# Nanobody replacements against a BON domain-containing protein

The binder, a nanobody, covers a mixed surface on a BON domain-containing protein from Actinomycetota: a largely hydrophobic helix face, a neighboring strand and several charged loops. All structures here, and all gains, losses and ties, are computed rather than measured.

Target sequence: MSDMANTAIDDRASAERVREHADELRAAAHEIGVTDVRLLDNGVVVVHSDDPGYRHVIALVGRARDIVGSYVHVITDDVPAAVGAPPL

Starting nanobody: QVQLVESGGGLVQSGDSLRLSCTASGRTFRILRTGWYRQAPGKRRELVADIFIFGIKSYADSVKGRFTISRDNTKDTVYLQMNSLKPEDTAVYYCNARYQFSPDDYWGKGTQVTVSS

The predicted pose of the binder on its target:
């Protein structure tokens, strides 16, 4: 379980921080099975997922936190905020 | 619309315990991450503890070993058990939630915790 490391990590990853890890994030998304990975200017990652239980989104949040070192928020492309998000 | 309601704050003495609760009301969706934050007068709001839907928990160094975050999935409620309270823990405590349907953070109104010597 998460225990001691990085309890003082920055709240949410910036878009710049997310882009620094773009290759790793795309690879993780591919392994998990989410597609069409995009990034909003505020650091929010947008994905397409057919899983009604959002298990893939949940998995990506976990992997992205490990990759980036801080929380990366992920939303699905079926919500208004996702419109027009450019590719990661 | 989602609303978060904190409860359990109060005035206690150094060494006492309190348990804070954060309950989401309105439309119920799966919460990706719930965080407890605190803000003392003149200070920036700081993350105290968080819990992810997949079970991972994290704590600020200043509270590690004294505070425990937990979730009761049957009540859609997240708890912060605060033991061995110190005057330095005095703050307004806020609950924060993040969901897959919105880029926004959702915040409660806060609950005051005051620890006297």
């Amino acid at each position: 379980m998460s225990d001691m490391a990085n309890t003082a990590i920055d709240d949410r990853a910036s878009a710049e921080r997310v882009r620094e890890h773009a290759d790793e994030l795309r690879a993780a998304a591919h392994e998990i099975g989410v597609t069409d990975v995009r990034l909003l200017d505020n650091g929010v990652v947008v994905v397409h997922s057919d899983d009604p239980g959002y298990r893939h989104v949940i998995a990506l949040v976990g992997r992205a936190r490990d990759i980036v070192g801080s929380y990366v928020h992920v939303i699905t492309d079926d919500v208004p905020a996702a419109v027009g998000a450019p590719p990661l | 619309q989602v609303q978060l309601v904190e409860s359990g704050g109060g005035l206690v003495q150094s060494g006492d315990s309190l348990r804070l609760s954060c309950t989401a009301s309105g439309r119920t969706f799966r919460i990706l991450r719930t965080g407890w934050y605190r803000q003392a007068p003149g200070k920036r709001r700081e993350l105290v503890a968080d819990i992810f839907i997949f079970g991972i928990k994290s704590y600020a160094d200043s509270v590690k070993g004294r505070f425990t975050i937990s979730r009761d999935n049957t009540k859609d409620t997240v708890y912060l058990q605060m033991n061995s309270l110190k005057p330095e823990d005095t703050a307004v405590y806020y609950c924060n939630a993040r969901y897959q349907f919105s880029p926004d953070d959702y915040w409660g109104k806060g609950t005051q915790v005051t620890v006297s010597s």

Numbering is sequential along each chain and follows no antibody scheme. At the start, CDR2 lies against target I58, V61, G62 and R65, while CDR3 reaches target D11, R12, Y54, Y71 and H73. Each step modifies the parent, the best design so far, and only improvements are carried forward.

## Step 1: L to F at position 32, F to Y at position 52

Swapping in these residues is predicted to leave a much weaker binder. In the parent, L32 grazes the target and F52 rests on target V61, R65 and Y71. The variant has no reliable pose. Added bulk or the new hydroxyl may fit poorly here.

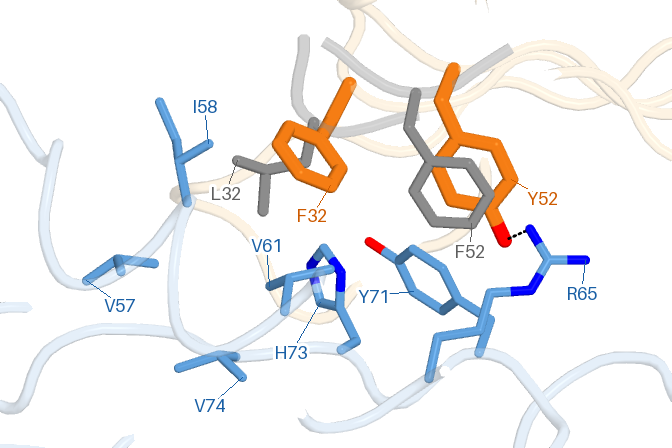
Binder replacements at 32 and 52 near target V61, R65 and Y71, with old side chains gray, new ones orange and target residues blue. These views use one predicted model apiece and draw its polar contacts as dashes; the description keeps to bonds found in a majority of the models.

## Step 2: F to V at position 54, Y to F at position 99

This pair is expected to make the binder about as potent as the parent, which stays. The smaller valine keeps contact with target I58 but loses G62, and the pose shifts. Binder residue 99 hydrogen-bonds to target H73 through its backbone, which needs no hydroxyl.

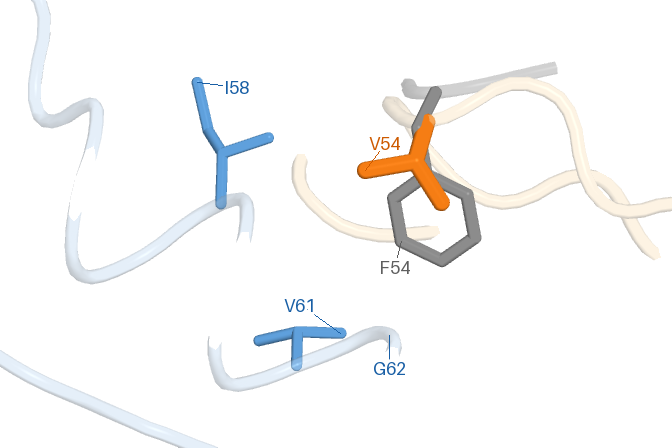
F to V at position 54, near target I58, V61 and G62.

## Step 3: F to R at position 101

With this replacement, predicted binding is flat, so the parent stays. Phenylalanine only brushes target V79, whereas arginine lies against it and forms a salt bridge with target D78. The added contacts bring no clear benefit in this setting.

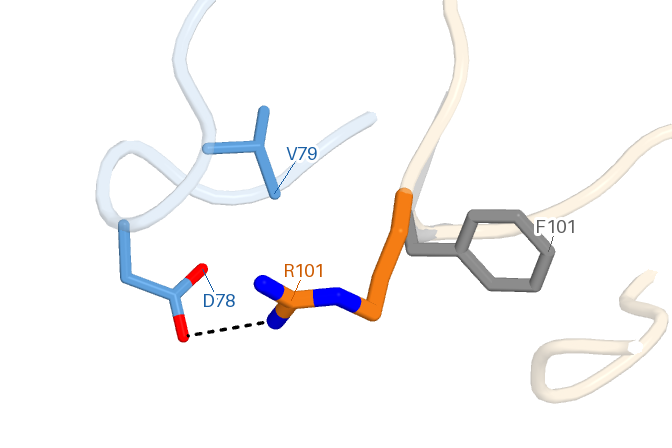
F to R at position 101, near target D78 and V79.

## Step 4: D to H at position 104

Compared with the parent, this replacement is predicted to reduce affinity sharply. The aspartate makes only glancing contact with target R12, yet the variant cannot be placed with confidence. The lost negative charge may matter, but direct contacts do not explain so large a drop.

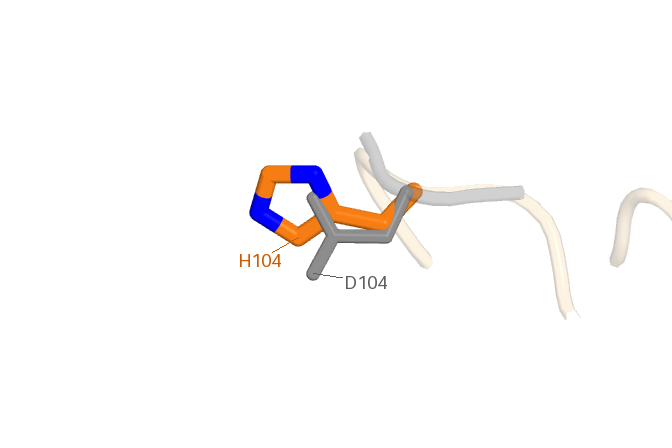
D to H at position 104, overlaid on the parent's pose, with no target residue close enough to draw.

## Step 5: R to I at position 33

Swapping in isoleucine is expected to leave a weaker binder. Both side chains touch target Y71, though the pose moves. A short, branched residue may sit less well against that ring than the long, flexible arginine.

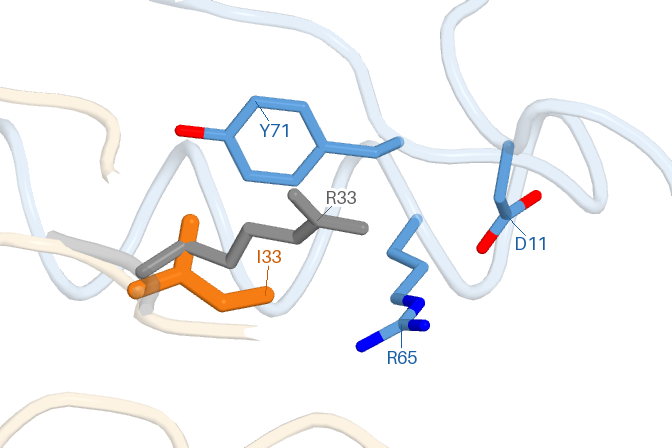
R to I at position 33, near target D11, R65 and Y71.

## Step 6: R to E at position 33, Y to T at position 99

Together these make the modelled binder less potent than the parent. No dependable pose remains to show whether the contacts with target Y71 and H73 survive. Either the charge reversal or the loss of an aromatic ring could be responsible.

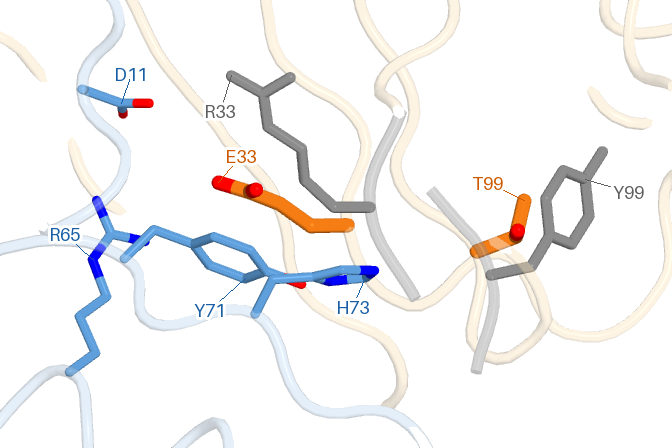
Binder replacements at 33 and 99, near target D11, R65, Y71 and H73.

## Step 7: R to F at position 98, S to T at position 102

With this pair, computed binding is far down and the pose is uncertain. The parent's R98 forms a salt bridge with target D11, and its S102 backbone bonds to target H73. Phenylalanine removes the charge and threonine may crowd the backbone bond, but their effects cannot be separated.

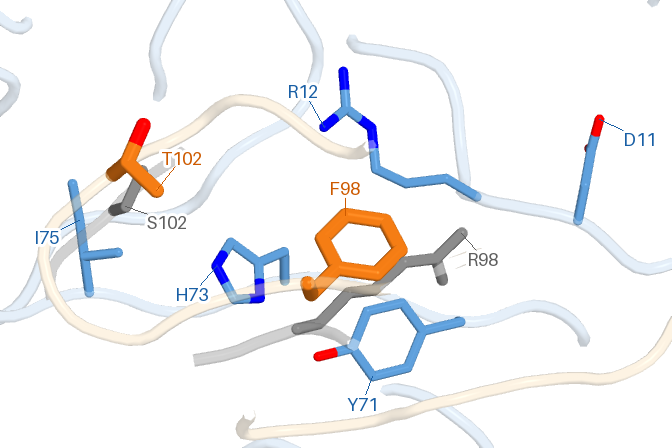
Binder replacements at 98 and 102, near target D11, R12, Y71 and H73.

## Step 8: F to H at position 54, D to W at position 105

These replacements are predicted to reduce affinity greatly. The parent's F54 covers target I58 and G62, and its D105 pairs with target R12. The variant finds no convincing pose, perhaps because histidine is too polar for the helix face or tryptophan forfeits the salt bridge.

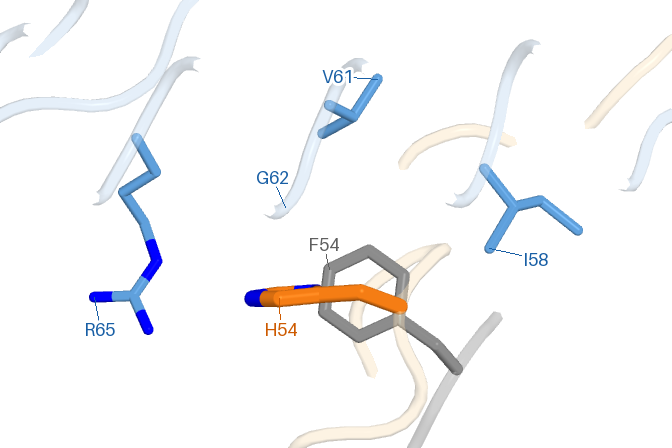
F to H at position 54, near target I58, V61, G62 and R65.

## Step 9: R to N at position 98, Q to F at position 100

Swapping in both is predicted to give a stronger binder, which becomes the parent. Binder N98 gives up the salt bridge to target D11, but removes a positive charge beside target R12 and contacts Y71 and H73. Binder F100 trades hydrogen bonds with target Y54 and T76 for hydrophobic contact spanning Y54, V57 and I58.

The pose shifts, letting binder framework residues R44 and R45 pair with target D10 and D11. Less repulsion and better packing may both contribute.

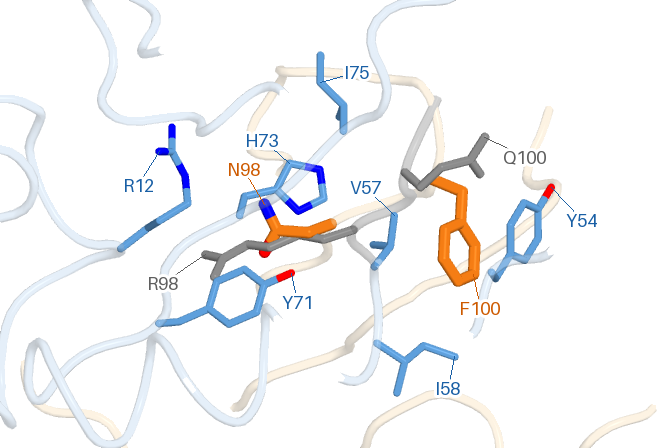
Binder replacements at 98 and 100, near target R12, Y54, V57, I58, Y71 and H73.

## Step 10: F to R at position 101

This replacement is now expected to make the binder more potent, and it is carried forward. Arginine keeps phenylalanine's contacts with target Y54 and V79, adding a hydrogen bond to Y54 and a salt bridge to D78. That hydrogen bond is absent in step 3, so the new parent may position arginine better.

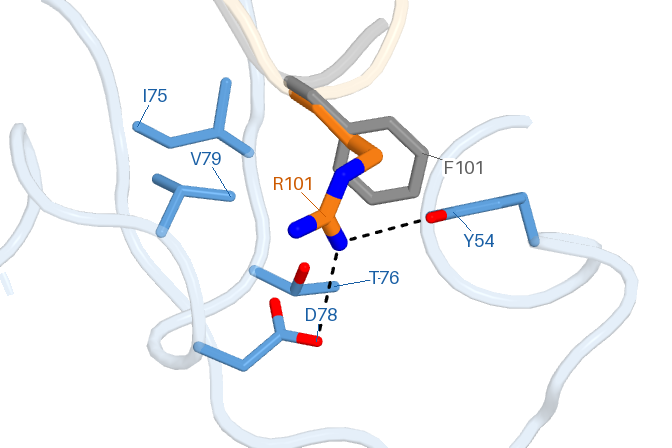
F to R at position 101, near target Y54, D78 and V79.

## Step 11: I to Y at position 56

With tyrosine here, predicted binding is about level, and the parent stays. Neither residue holds a consistent contact with the target, which probably explains the tolerance.

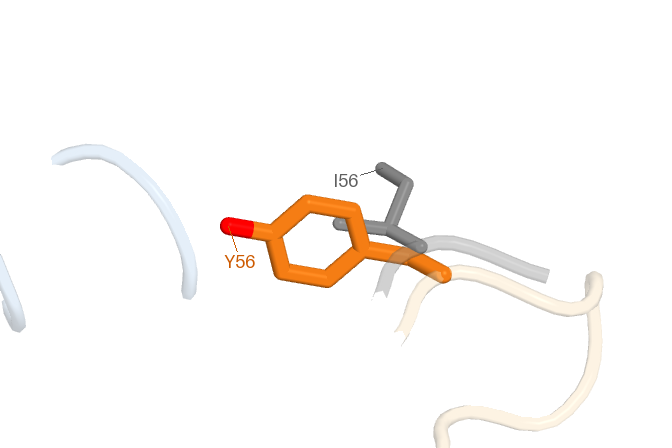
I to Y at position 56, with no target residue close enough to draw.

## Step 12: P to L at position 103

This replacement is predicted to reduce affinity. Leucine keeps proline's contact with target A81 and adds V44, so lost packing is not the explanation. Proline's rigid backbone may help hold CDR3 in shape.

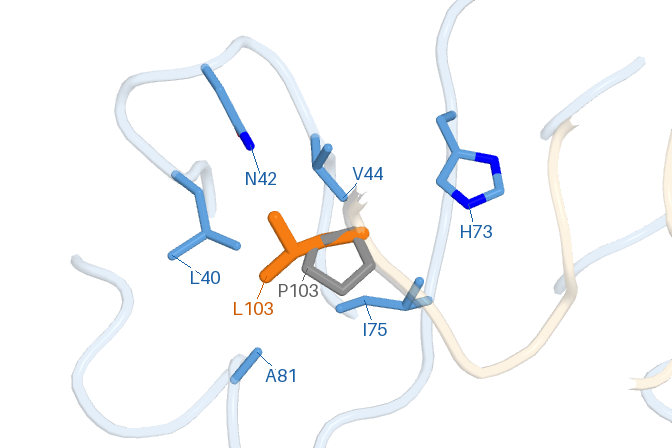
P to L at position 103, near target V44, I75 and A81.

## Step 13: Y to H at position 99, D to S at position 105

Swapping in these two is expected to leave a far weaker binder. The backbone bond to target H73 persists, but serine scarcely reaches target R12, which the aspartate contacts. Removing the acid may be costly, as in step 8, though both steps include a second replacement.

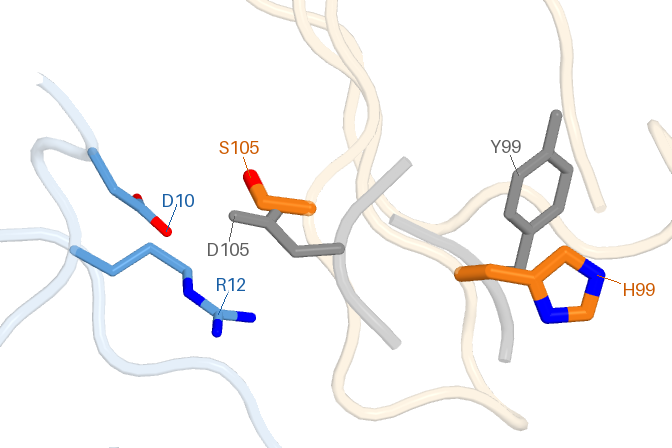
Binder replacements at 99 and 105, near target D10 and R12.

## Step 14: F to D at position 52

This replacement makes the modelled binder much less potent. Aspartate gains a salt bridge to target R65 but loses the ring's packing against V61, R65 and Y71. The pose shifts, and binder F100 leaves target V57 and I58. The charge pair apparently cannot repay these losses.

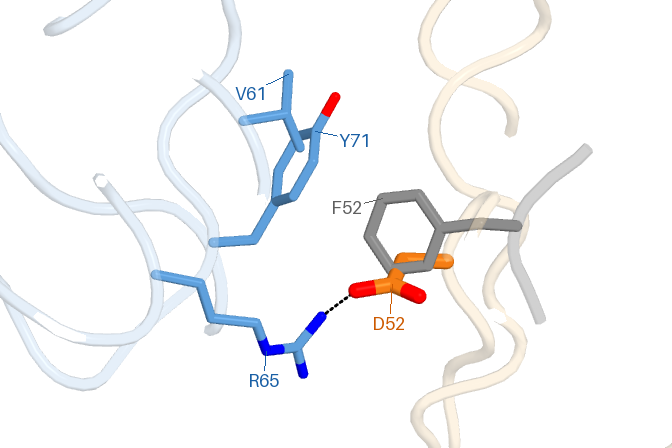
F to D at position 52, near target V61, R65 and Y71.

## Step 15: F to D at position 52, Y to F at position 99

With both together, predicted binding is up, and both are kept. In a shifted pose, binder D52 pairs with target R65 and also touches Y71, while binder F100 keeps its hydrophobic contacts. Binder F99 retains the backbone bond to target H73.

Only the hydroxyl at binder position 99 separates this variant from step 14. Removing it may let the loops settle in a way that suits D52, although residue 99's own contacts do not show how.

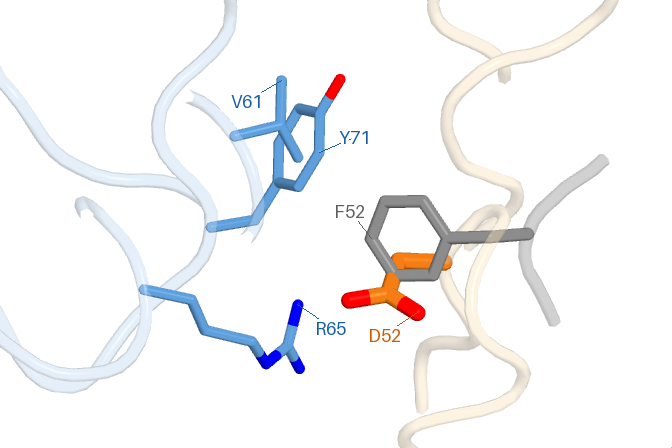
F to D at position 52, beside target V61, R65 and Y71.

## Step 16: R to F at position 33, F to W at position 99

Against the parent, this pair is predicted to cut affinity severely. The parent's R33 leans on target Y71 despite the nearby positive charge of target R12, and its F99 backbone bonds to target H73. The variant has no trustworthy pose, possibly because one or both new rings crowd the interface.

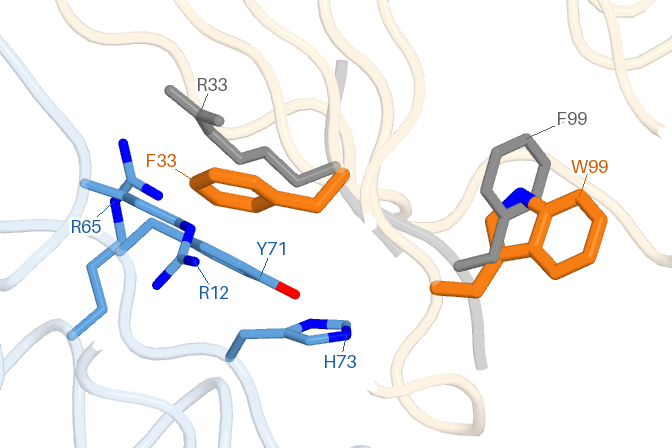
Binder replacements at 33 and 99, overlaid on the parent's pose near target R12, R65, Y71 and H73.

## Step 17: R to V at position 101, S to N at position 102

Swapping in this pair is expected to leave a much weaker binder, with no well-defined pose. Valine cannot reproduce arginine's polar bonds to target Y54 and D78, and asparagine may disturb the backbone bond to target H73.

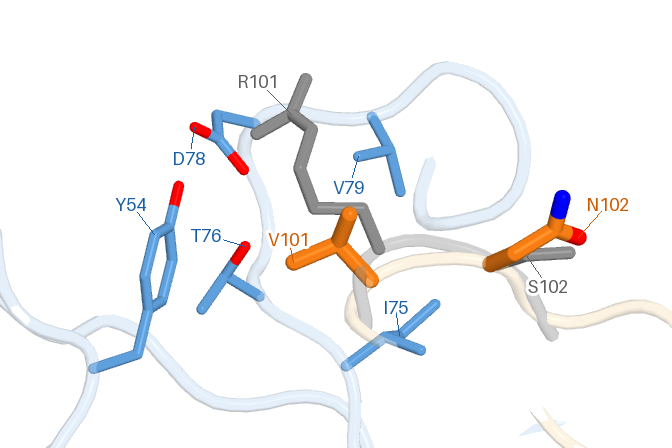
Binder replacements at 101 and 102, near target Y54, I75, D78 and V79.

## The final design and what the target wants

The best design comes from step 15 and is predicted to bind far better than the start. It carries the new residues D52, N98, F99, F100 and R101.

Final nanobody: QVQLVESGGGLVQSGDSLRLSCTASGRTFRILRTGWYRQAPGKRRELVADIDIFGIKSYADSVKGRFTISRDNTKDTVYLQMNSLKPEDTAVYYCNANFFRSPDDYWGKGTQVTVSS

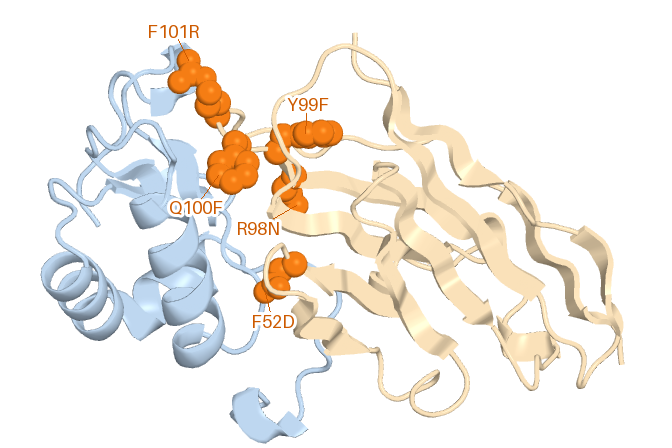
The final complex, with the target pale blue, the binder pale orange and side chains that differ from the start as orange spheres.

The predictions favor an interface carried largely by CDR3. An aromatic ring at binder position 100 covers target Y54, V57 and I58, alongside a small neutral residue at binder position 98. With those in place, arginine at 101 bridges target Y54 and D78, while the binder backbone at 99 and 102 holds target H73.

In CDR2, the predictions favor hydrophobic contact between position 54 and target I58. Binder position 52 takes either phenylalanine against the helix or an aspartate facing target R65, the latter favored only with binder F99.

They also favor keeping binder R33, P103 and D104 and, on the weaker evidence of paired replacements, S102 and D105. Avoid trading broad hydrophobic packing for a lone salt bridge, or assuming that a replacement behaves the same way in every parent.